Fitting an antibody Fv to a phage tail assembly protein

The surface this Fv covers, on a phage tail assembly protein from Gammaproteobacteria, is mostly helical and mixes hydrophobic side chains with many charged ones.

Target sequence: MSDNIIKLEFPVEYQGITYTELQMRRPKVRDLLAIERKQKEAERKRQPVGDGELATETYANLCEVSPAVIEDMDAADFKKLDETYEGFLS

Starting Fv: VH: QVQLVQSGAEVKKPGASVKVSCKGSGYTFAYHYMHWVRQAPGQRLEWIGEISPLSGSTKYNQKFKGRVTLTVDISASTAYMELSSLRSEDTAVYYCARQTNRFGYGRRRLIWGQGTLVTVSS VL: DVVMTQSPLSLPVTPGEPASISCRSSQSVVDSDGNTYLNWYLQKPGQSPQLLIYGASRRASGVPDRFSGSGSGTDFTLKISRVEAEDVGVYYCMQGLEFPLTFGQGTKVEIK

Predicted complex (target, then binder):
């Protein structure tokens, strides 16, 4: 089984598509820098961005799905995304 | 295992500068922010700043503005903190501390080096 | 700057007895998503600080379950259910939400 495949215990339906799994690509330097840019922009505007919002956008990009798909996930399945991402960074 | 090994103790005169190194191993150095924290005798731990090894981007505690410079050498997996215009009140143990993640739950989890005593005396 | 205030600053304990340390922040350390940026570190004699608790209540890897953290908003507590000789040292709370990152004064736990 691939380390980058996340099986969803609770499938997500979005715009006529049912997602039963997601595939997360390994992050590149540009993905990490994008996080930095969003955090710095939020500080400059004095509008803090929460970690949940950053995670949603990052995972949507790494899994190549709409952020809405990530937002509709069960929390237990979202935790699997966190674990996969952290594994890539170690 | 993650390890941060800092350079040895330094004795400096007022007005001098000091540069402390921090070599990271057991993890991908570029992926994790490096923080610097100091503790003067009998005082609180005091955050100095952070640096992203990927971008070189820094953030400093305004208390140290103009006197501190954080840099990295990615090829050597080493971070540096330089503090200039030293005063006797800069006598402290200086720590580097690696942040575990850039975002997400618990991102400000710090893993600390062994500390470097810097003594400023005339 | 967010001010972190610990009490007590000195805590002599008898081995096997519980211990409790309070940490209060001058403003909330909870972000807009409900994440709490409150960590506890232990600095054992002659060592650098080590992480015990993050997110107010989550134990770091390898930390015994006799350590527990609780609280929300601005009021936080670290408890040790049964203090052992190896638990001596200075305990610090830290907030990680606002820059500069700030620490409490420390609570020195020692065996009496």
């Amino acid at each position: 089984m691939s380390d980058n495949i996340i099986k969803l215990e609770f499938p997500v339906e979005y715009q006529g598509i049912t997602y039963t799994e997601l595939q997360m690509r390994r992050p590149k330097v540009r993905d990490l820098l994008a996080i930095e840019r969003k955090q710095k922009e939020a500080e400059r505007k004095r509008q803090p961005v929460g970690d949940g919002e950053l995670a949603t956008e990052t995972y949507a990009n790494l899994c190549e799905v709409s952020p809405a798909v990530i937002e509709d996930m069960d929390a237990a399945d979202f935790k699997k995304l966190d674990e996969t991402y952290e594994g890539f960074l170690s | 295992q993650v390890q941060l090994v800092q350079s040895g103790a330094e004795v400096k005169k007022p007005g001098a500068s000091v540069k402390v190194s921090c070599k990271g191993s057991g993890y991908t150095f570029a992926y994790h922010y490096m923080h610097w924290v100091r503790q003067a005798p009998g005082q609180r731990l005091e955050w100095i700043g952070e640096i992203s090894p990927l971008s070189g981007s820094t953030k400093y505690n305004q208390k140290f503005k103009g006197r501190v410079t954080l840099t990295v050498d990615i090829s050597a997996s080493t971070a540096y903190m330089e503090l200039s215009s030293l005063r006797s009140e800069d006598t402290a143990v200086y720590y580097c501390a690696r942040q575990t993640n850039r975002f997400g739950y618990g991102r400000r989890r710090l893993i600390w080096g062994q500390g470097t005593l810097v003594t400023v005396s005339s | 700057d967010v001010v972190m205030t610990q009490s007590p600053l000195s805590l002599p304990v008898t081995p096997g007895e519980p211990a409790s340390i309070s940490c209060r922040s001058s403003q909330s350390v909870v972000d807009s998503d409900g994440n709490t940026y409150l960590n506890w570190y232990l600095q054992k004699p002659g060592q650098s600080p080590q992480l015990l608790i993050y997110g107010a209540s989550r134990r770091a890897s390898g930390v015994p379950d006799r350590f527990s953290g609780s609280g929300s908003g601005t009021d936080f507590t670290l408890k040790i259910s049964r203090v052992e000789a190896e638990d001596v040292g200075v305990y610090y709370c830290m907030q990680g939400l606002e820059f500069p990152l700030t620490f409490g004064q420390g609570t020195k736990v020692e065996i009496k």

Every structure and effect on binding described here is computed, not measured. Numbering runs sequentially along each chain. Antibody residues are marked VH or VL, and unmarked residues are the target's. Each mutant is built on and compared with the reference, the best design so far, initially the starting Fv.

1. VH H32M replaces a CDR-H1 histidine that grazes L89. The mutation is predicted to be harmless but no help, and is not kept. Methionine packs against L89, but VH F103 loses contact with target L54, perhaps an even trade.

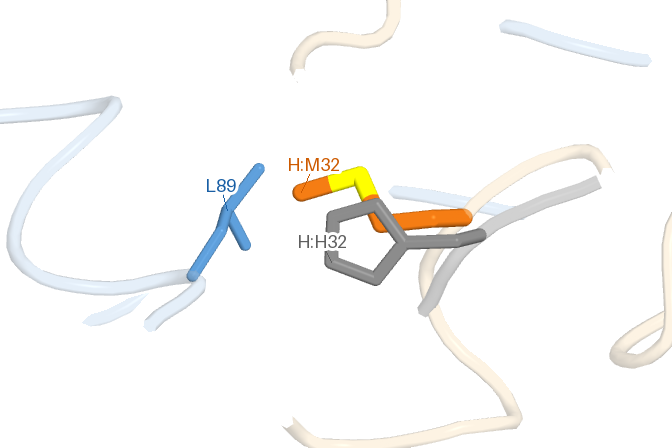
VH H32M beside L89, with the old side chain gray, the new one orange and the target blue. In every panel, a dashed line is a polar contact in that particular model; some don't hold up in repeat predictions, and the text doesn't count them.

2. VH S52H changes a hydrogen-bond partner of E36, while VH F103Y alters the ring lying among I35, L54, A55, T58, Y59 and Y85. The pair is computed to be strongly unfavorable. No reliable pose emerges; crowding at E36 or burying a hydroxyl could be responsible.

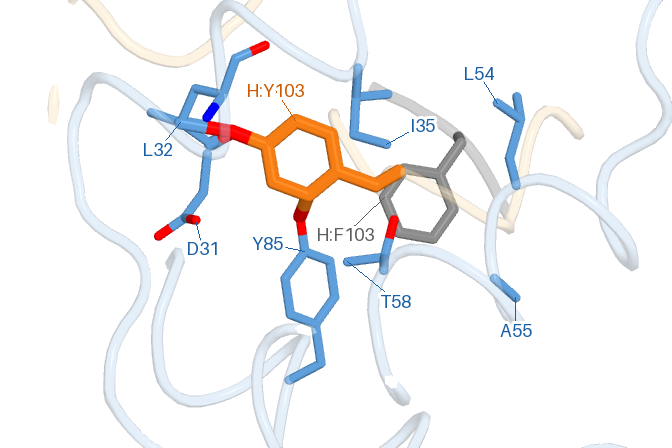
VH F103Y among target residues including I35, L54, A55, T58 and Y85.

3. VH S55N replaces the other CDR-H2 serine bonded to E36. This is predicted to impair binding. The Fv's placement becomes uncertain, suggesting that the site needs serine's compact hydroxyl, not merely something polar.

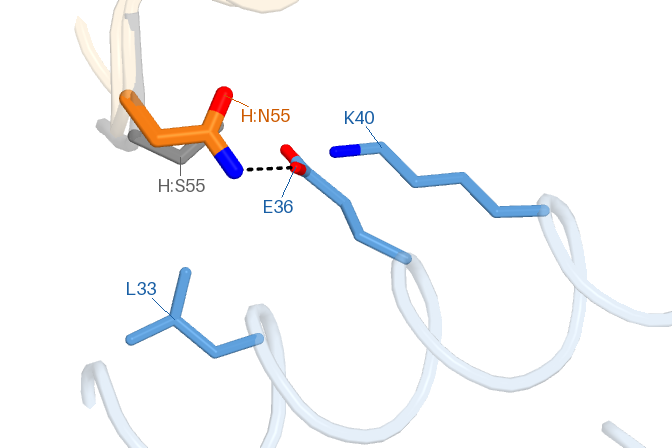
VH S55N with L33, E36 and K40.

4. VH L54S replaces the leucine against V29, L32 and L33. VH R102F, VH R107Y and VH R109N remove three arginines: the first touches L32, E36 and Q39, the second pairs with D51, and the third brushes E86. The mutant comes out far behind in the prediction. It has no dependable pose, plausibly because it sheds both hydrophobic packing and positive charge facing an acidic surface.

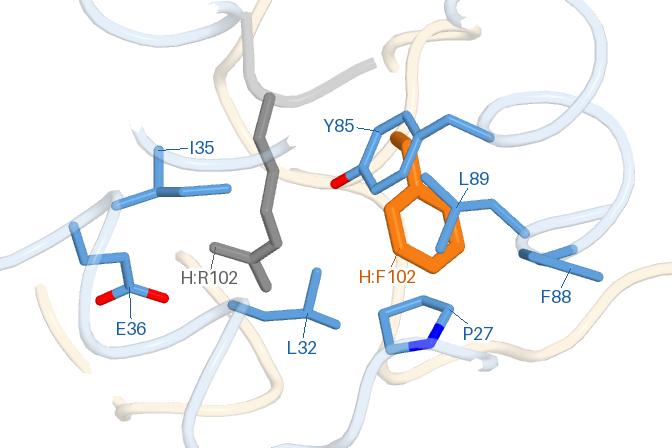
VH R102F with target residues including L32, I35, E36 and Y85.

5. VH Y33F alters a ring against E36, VH S57D a serine bonded to K40, and VH G104L a glycine whose backbone bonds to D51; VL E98Q changes a residue without lasting contact. Together they are predicted to improve binding, and this becomes the reference. Phenylalanine retains the packing, and aspartate forms a salt bridge with K40 despite nearby E36. Leucine lies against F78, K79 and D82, its backbone bonding to D82, while VH T28 gains a bond to the S90 backbone. The added packing is a likely contributor, though no mutation is isolated.

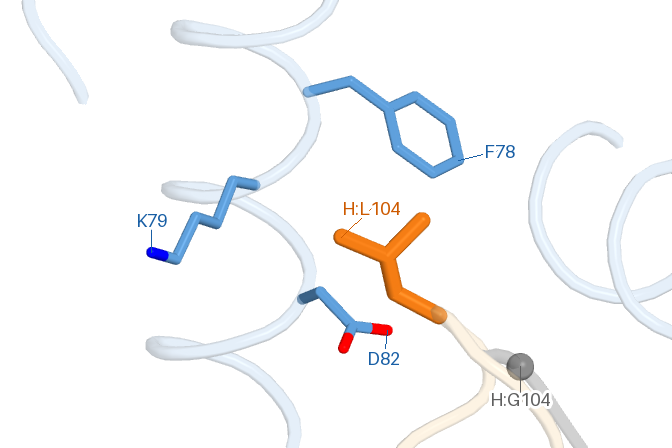
VH G104L with F78, K79 and D82.

6. VH T28S and VH L104Y alter those contacts with S90 and the F78 patch. VH R107Y removes an arginine now bonded to Q39 and D51, and VL N35A trims a residue skimming D51 and G52. By the model, this mutant is less likely to bind. The S90 bond disappears, VH Y104 shifts to G52, and VH Y107 and VL A35 disengage; several losses may contribute.

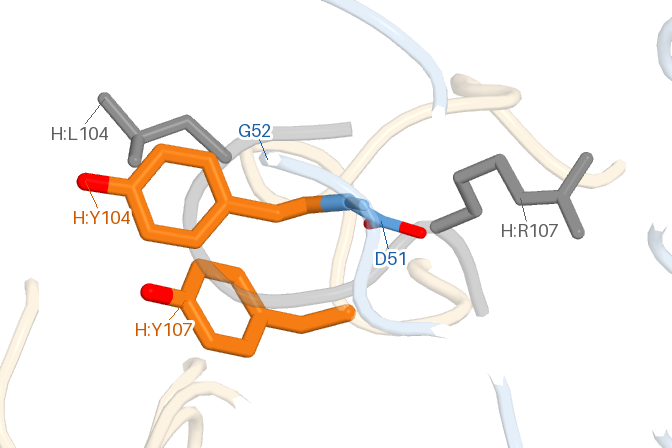
VH L104Y and VH R107Y with D51 and G52.

7. VH R107Y returns with VH G106A, at a glycine that grazes D51. The combination is predicted to be harmful. Both new residues only brush D51, so losing arginine's salt bridge and hydrogen bonds is the likely cost, although alanine could also constrain the loop.

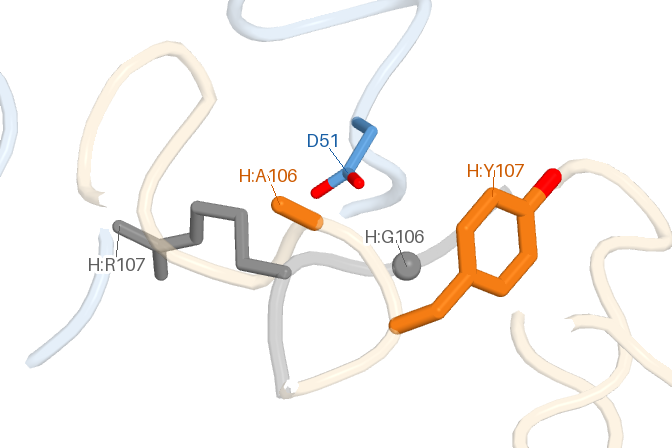
VH R107Y and VH G106A beside D51.

8. VH Y31V replaces a ring against L32 and L89, and VH F33K one against E36. VH R108T and VL D31T change marginal contacts, the former with Q39, the latter with G50 and D51. The mutant comes out level in the prediction, so the reference stands. Valine preserves both contacts, lysine merely skims Q39, neither threonine engages, and VH L54 loses V29. Neither ring seems essential.

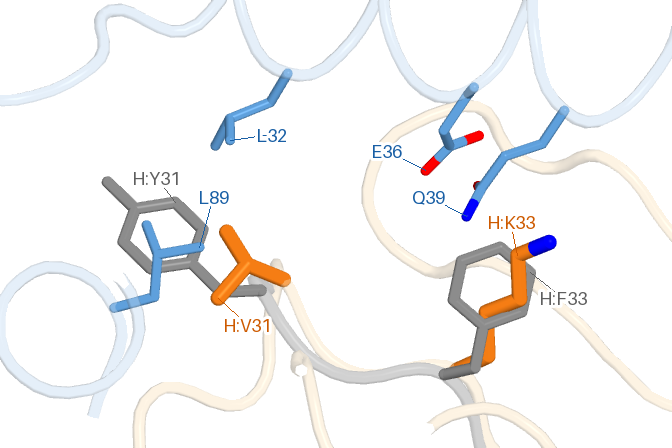
VH Y31V and VH F33K with L32, E36, Q39 and L89.

9. VH F33V and VH S55H change a ring and a hydroxyl that both meet E36. They are predicted to impair binding severely. No trustworthy pose results. Given mutant 3, I suspect the loss of serine, without excluding valine.

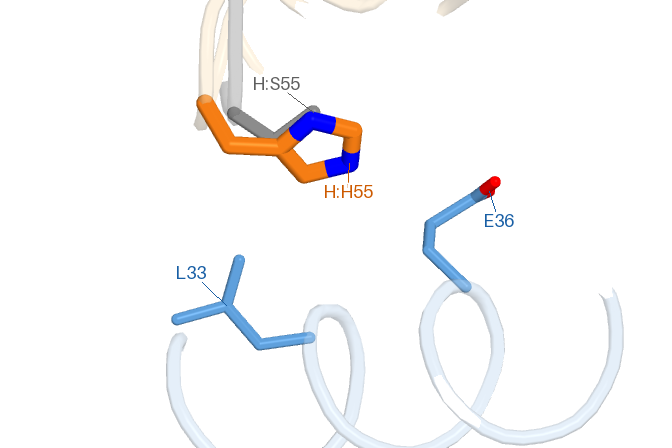
VH S55H with L33 and E36.

10. VH R102S shortens a CDR-H3 arginine that, in the current reference, forms salt bridges with D82 and E86. This single mutation is computed to be highly favorable and is carried forward. Serine hydrogen-bonds to D82 and still rests against E86, while VH R107 regains packing against D51. A small residue probably lets the loop seat better, outweighing two salt bridges.

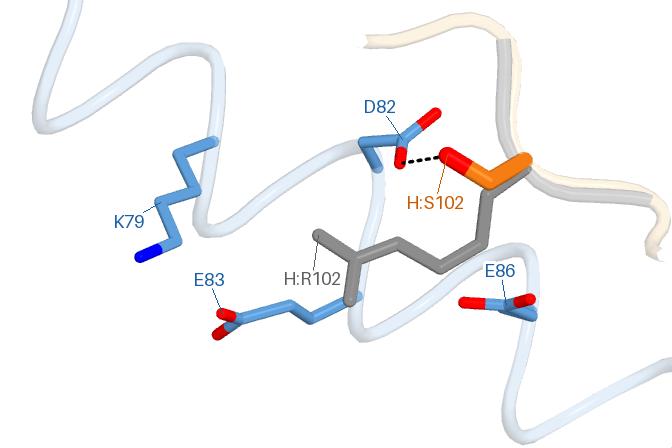
VH R102S with K79, D82, E83 and E86.

11. VH Y31D puts charge at the L32 and L89 contact, VH S55G removes a hydroxyl bonded to E36, VH D57S removes the acid paired with K40, and VH L104Y enlarges the leucine against F78. The model makes this mutant far less likely to bind. Without a credible pose, the cost cannot be traced to particular contacts.

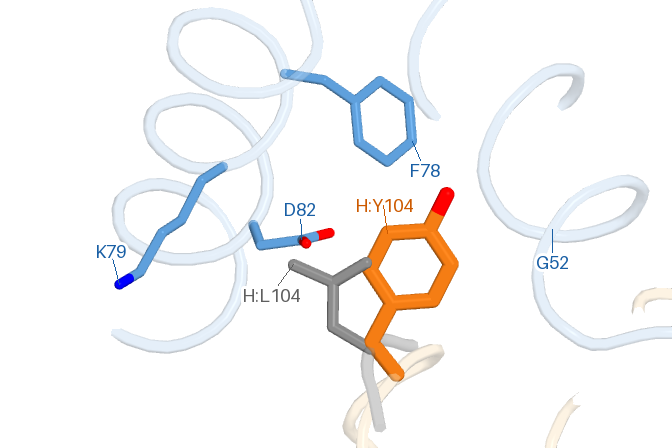
VH L104Y with G52, F78, K79 and D82.

12. VH T100Y and VH S102L replace hydroxyls bonded to E86 and D82, respectively. VL D33S changes an aspartate bonded to the G52 and E53 backbone, and VL R58H an arginine near K79. The set is predicted to be very harmful. Both new VH residues lie against E86 without those bonds, the mutated VL positions largely disengage, and contacts with D82, K79 and Q39 vanish elsewhere in CDR-H3. Added bulk may unseat that loop.

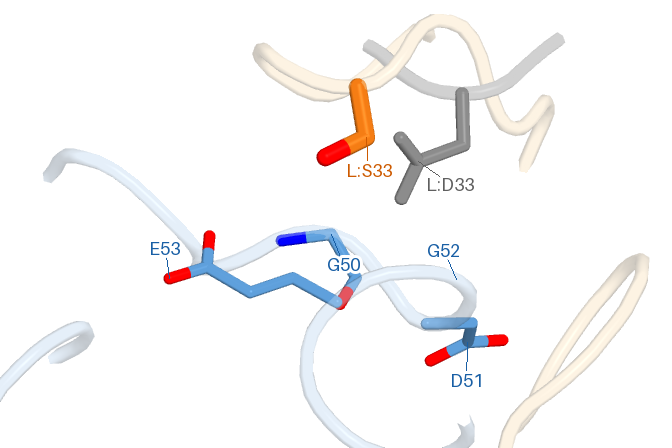
VL D33S with G50, D51, G52 and E53.

13. VH L104F replaces the leucine against F78, K79 and D82, and VH Y105R a tyrosine grazing K79. This mutant falls far behind in the prediction. Phenylalanine keeps only D82, the new arginine hardly reaches D51, and VH R107 loses its Q39 bond. As in mutant 6, a ring seems to fit leucine's patch poorly, though neither mutant isolates it.

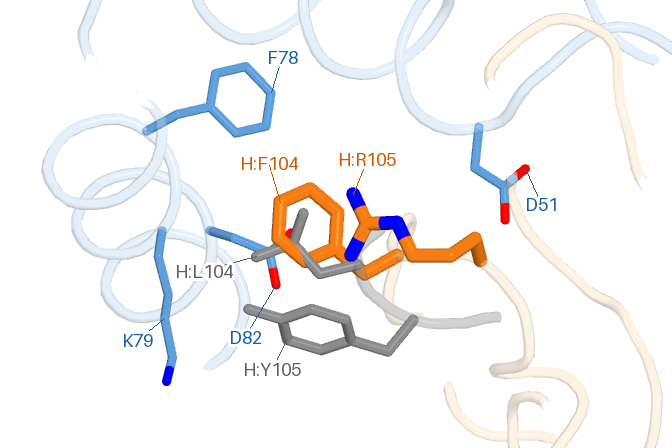
VH L104F and VH Y105R with D51, F78, K79 and D82.

14. VL D33S and VL R58H now appear by themselves, changing the backbone-binding aspartate and the arginine near K79. The pair is computed to be neutral and is not retained. Serine keeps the G52 bond, while VL D31 and VL S32 pick up G50, perhaps compensating. This implicates the VH mutations in mutant 12.

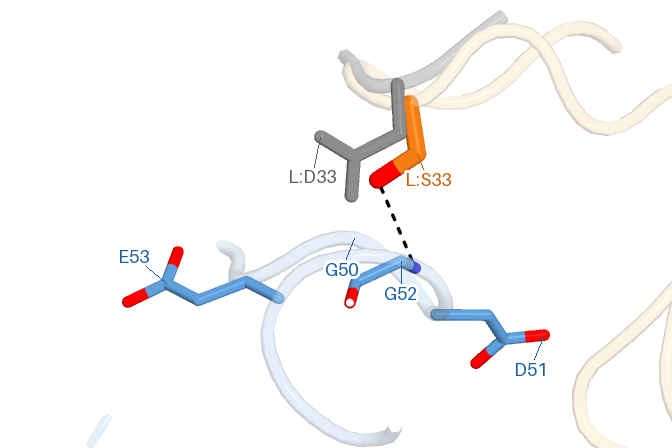
VL D33S beside the target stretch from G50 to E53.

15. VL D33R reverses that aspartate's charge, and VL N35T changes a light contact with D51 and G52. These are predicted to be helpful, giving a new reference. Arginine forms a salt bridge with E71, while threonine just skims G52. Hydrogen bonds involving backbone form from VH L104 to D82 and from VH R107 and VL Y37 to D51, although two earlier D51 bonds go. The new ion pair and relief of repulsion between VL D31 and D51 may both matter.

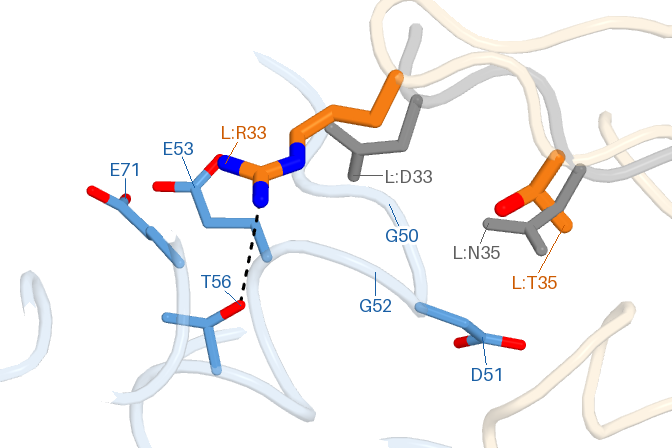
VL D33R and VL N35T with target residues including D51, G52, E53 and E71.

16. VH K59N removes the lysine paired with E43, and VH F103I the ring in the hydrophobic pocket. The result is computed to be strongly unfavorable. Asparagine scarcely reaches E43; isoleucine stays in the pocket but loses I35, D51 and the backbone bond to D82. New salt bridges elsewhere, to E86 and E53, apparently cannot compensate, and either mutation could be responsible.

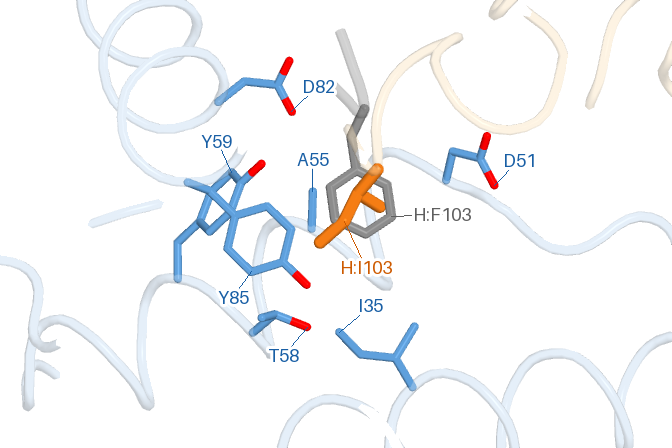
VH F103I among target residues including I35, A55, Y59 and Y85.

17. VH T28P replaces the threonine bonded to the S90 backbone, and VH N101E an asparagine against L89. Binding is less likely, by the model. Both new residues contact L89, and proline meets S90 without the hydrogen bond. That loss, or extra negative charge near an acidic helix, may explain it.

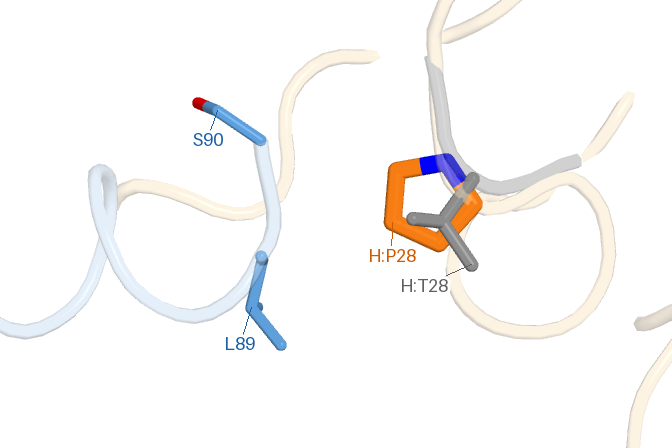
VH T28P with L89 and S90.

18. VH Y31F alters the ring against L32 and L89, VH S102D the serine bonded to D82, VH L104T the leucine on the F78 patch, and VL R33Q the partner of E71. Together they are predicted to impair binding greatly. Phenylalanine keeps its contacts, but aspartate sits against like-charged E86, threonine loses F78 and K79, and glutamine rests on E53 instead of E71. Repulsion and lost contacts probably add up.

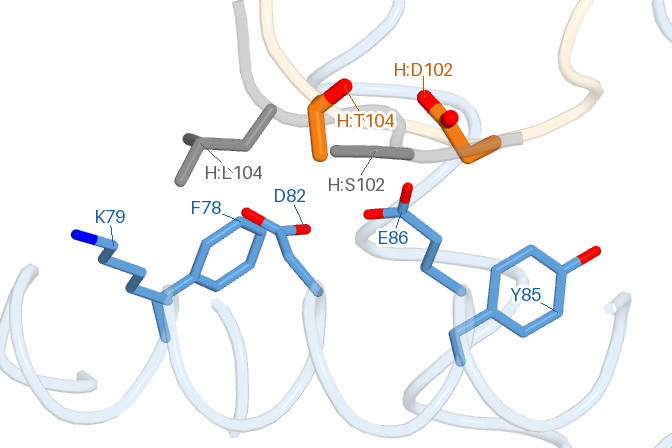
VH L104T and VH S102D with F78, K79, D82, Y85 and E86.

The best design is mutant 15, which has a confidently modelled interface and comes out far ahead of the start in the prediction. It carries VH Y33F, VH S57D, VH R102S, VH G104L, VL D33R, VL N35T and VL E98Q.

Final Fv: VH: QVQLVQSGAEVKKPGASVKVSCKGSGYTFAYHFMHWVRQAPGQRLEWIGEISPLSGDTKYNQKFKGRVTLTVDISASTAYMELSSLRSEDTAVYYCARQTNSFLYGRRRLIWGQGTLVTVSS VL: DVVMTQSPLSLPVTPGEPASISCRSSQSVVDSRGTTYLNWYLQKPGQSPQLLIYGASRRASGVPDRFSGSGSGTDFTLKISRVEAEDVGVYYCMQGLQFPLTFGQGTKVEIK

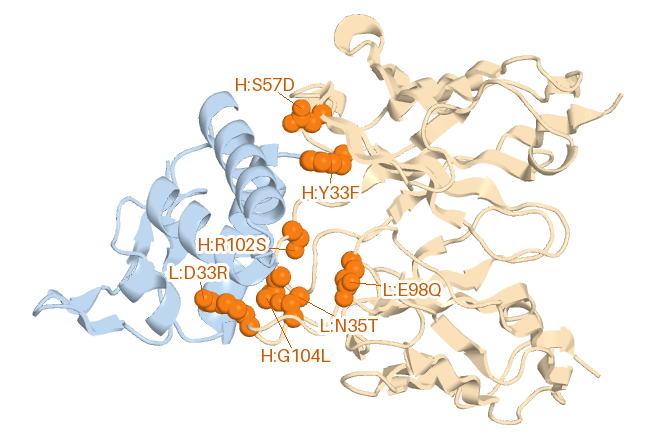
The whole final complex, with the target pale blue, the Fv pale orange and side chains that differ from the start as orange spheres.

The predictions favor an interface centered on CDR-H3: phenylalanine at VH 103 in the pocket lined by I35, Y59 and Y85, leucine at VH 104 against F78 and K79, and arginine at VH 107 holding D51 and Q39. Small hydroxyl residues at VH 100 and VH 102 suit E86 and D82, with serine at VH 102 the clearest individual gain.

Around that core, they favor serines at VH 52 and VH 55 for E36, leucine at VH 54 for the L32 patch, and complementary charges: VH D57 for K40, VH K59 for E43, and VL R33 for E71. VH 31 to 33 appear more forgiving. Most of these preferences rest on combined mutations, but they argue against enlarging the small hydroxyl residues, placing a ring at VH 104, removing VH R107, or adding acids at VH 101 and VH 102.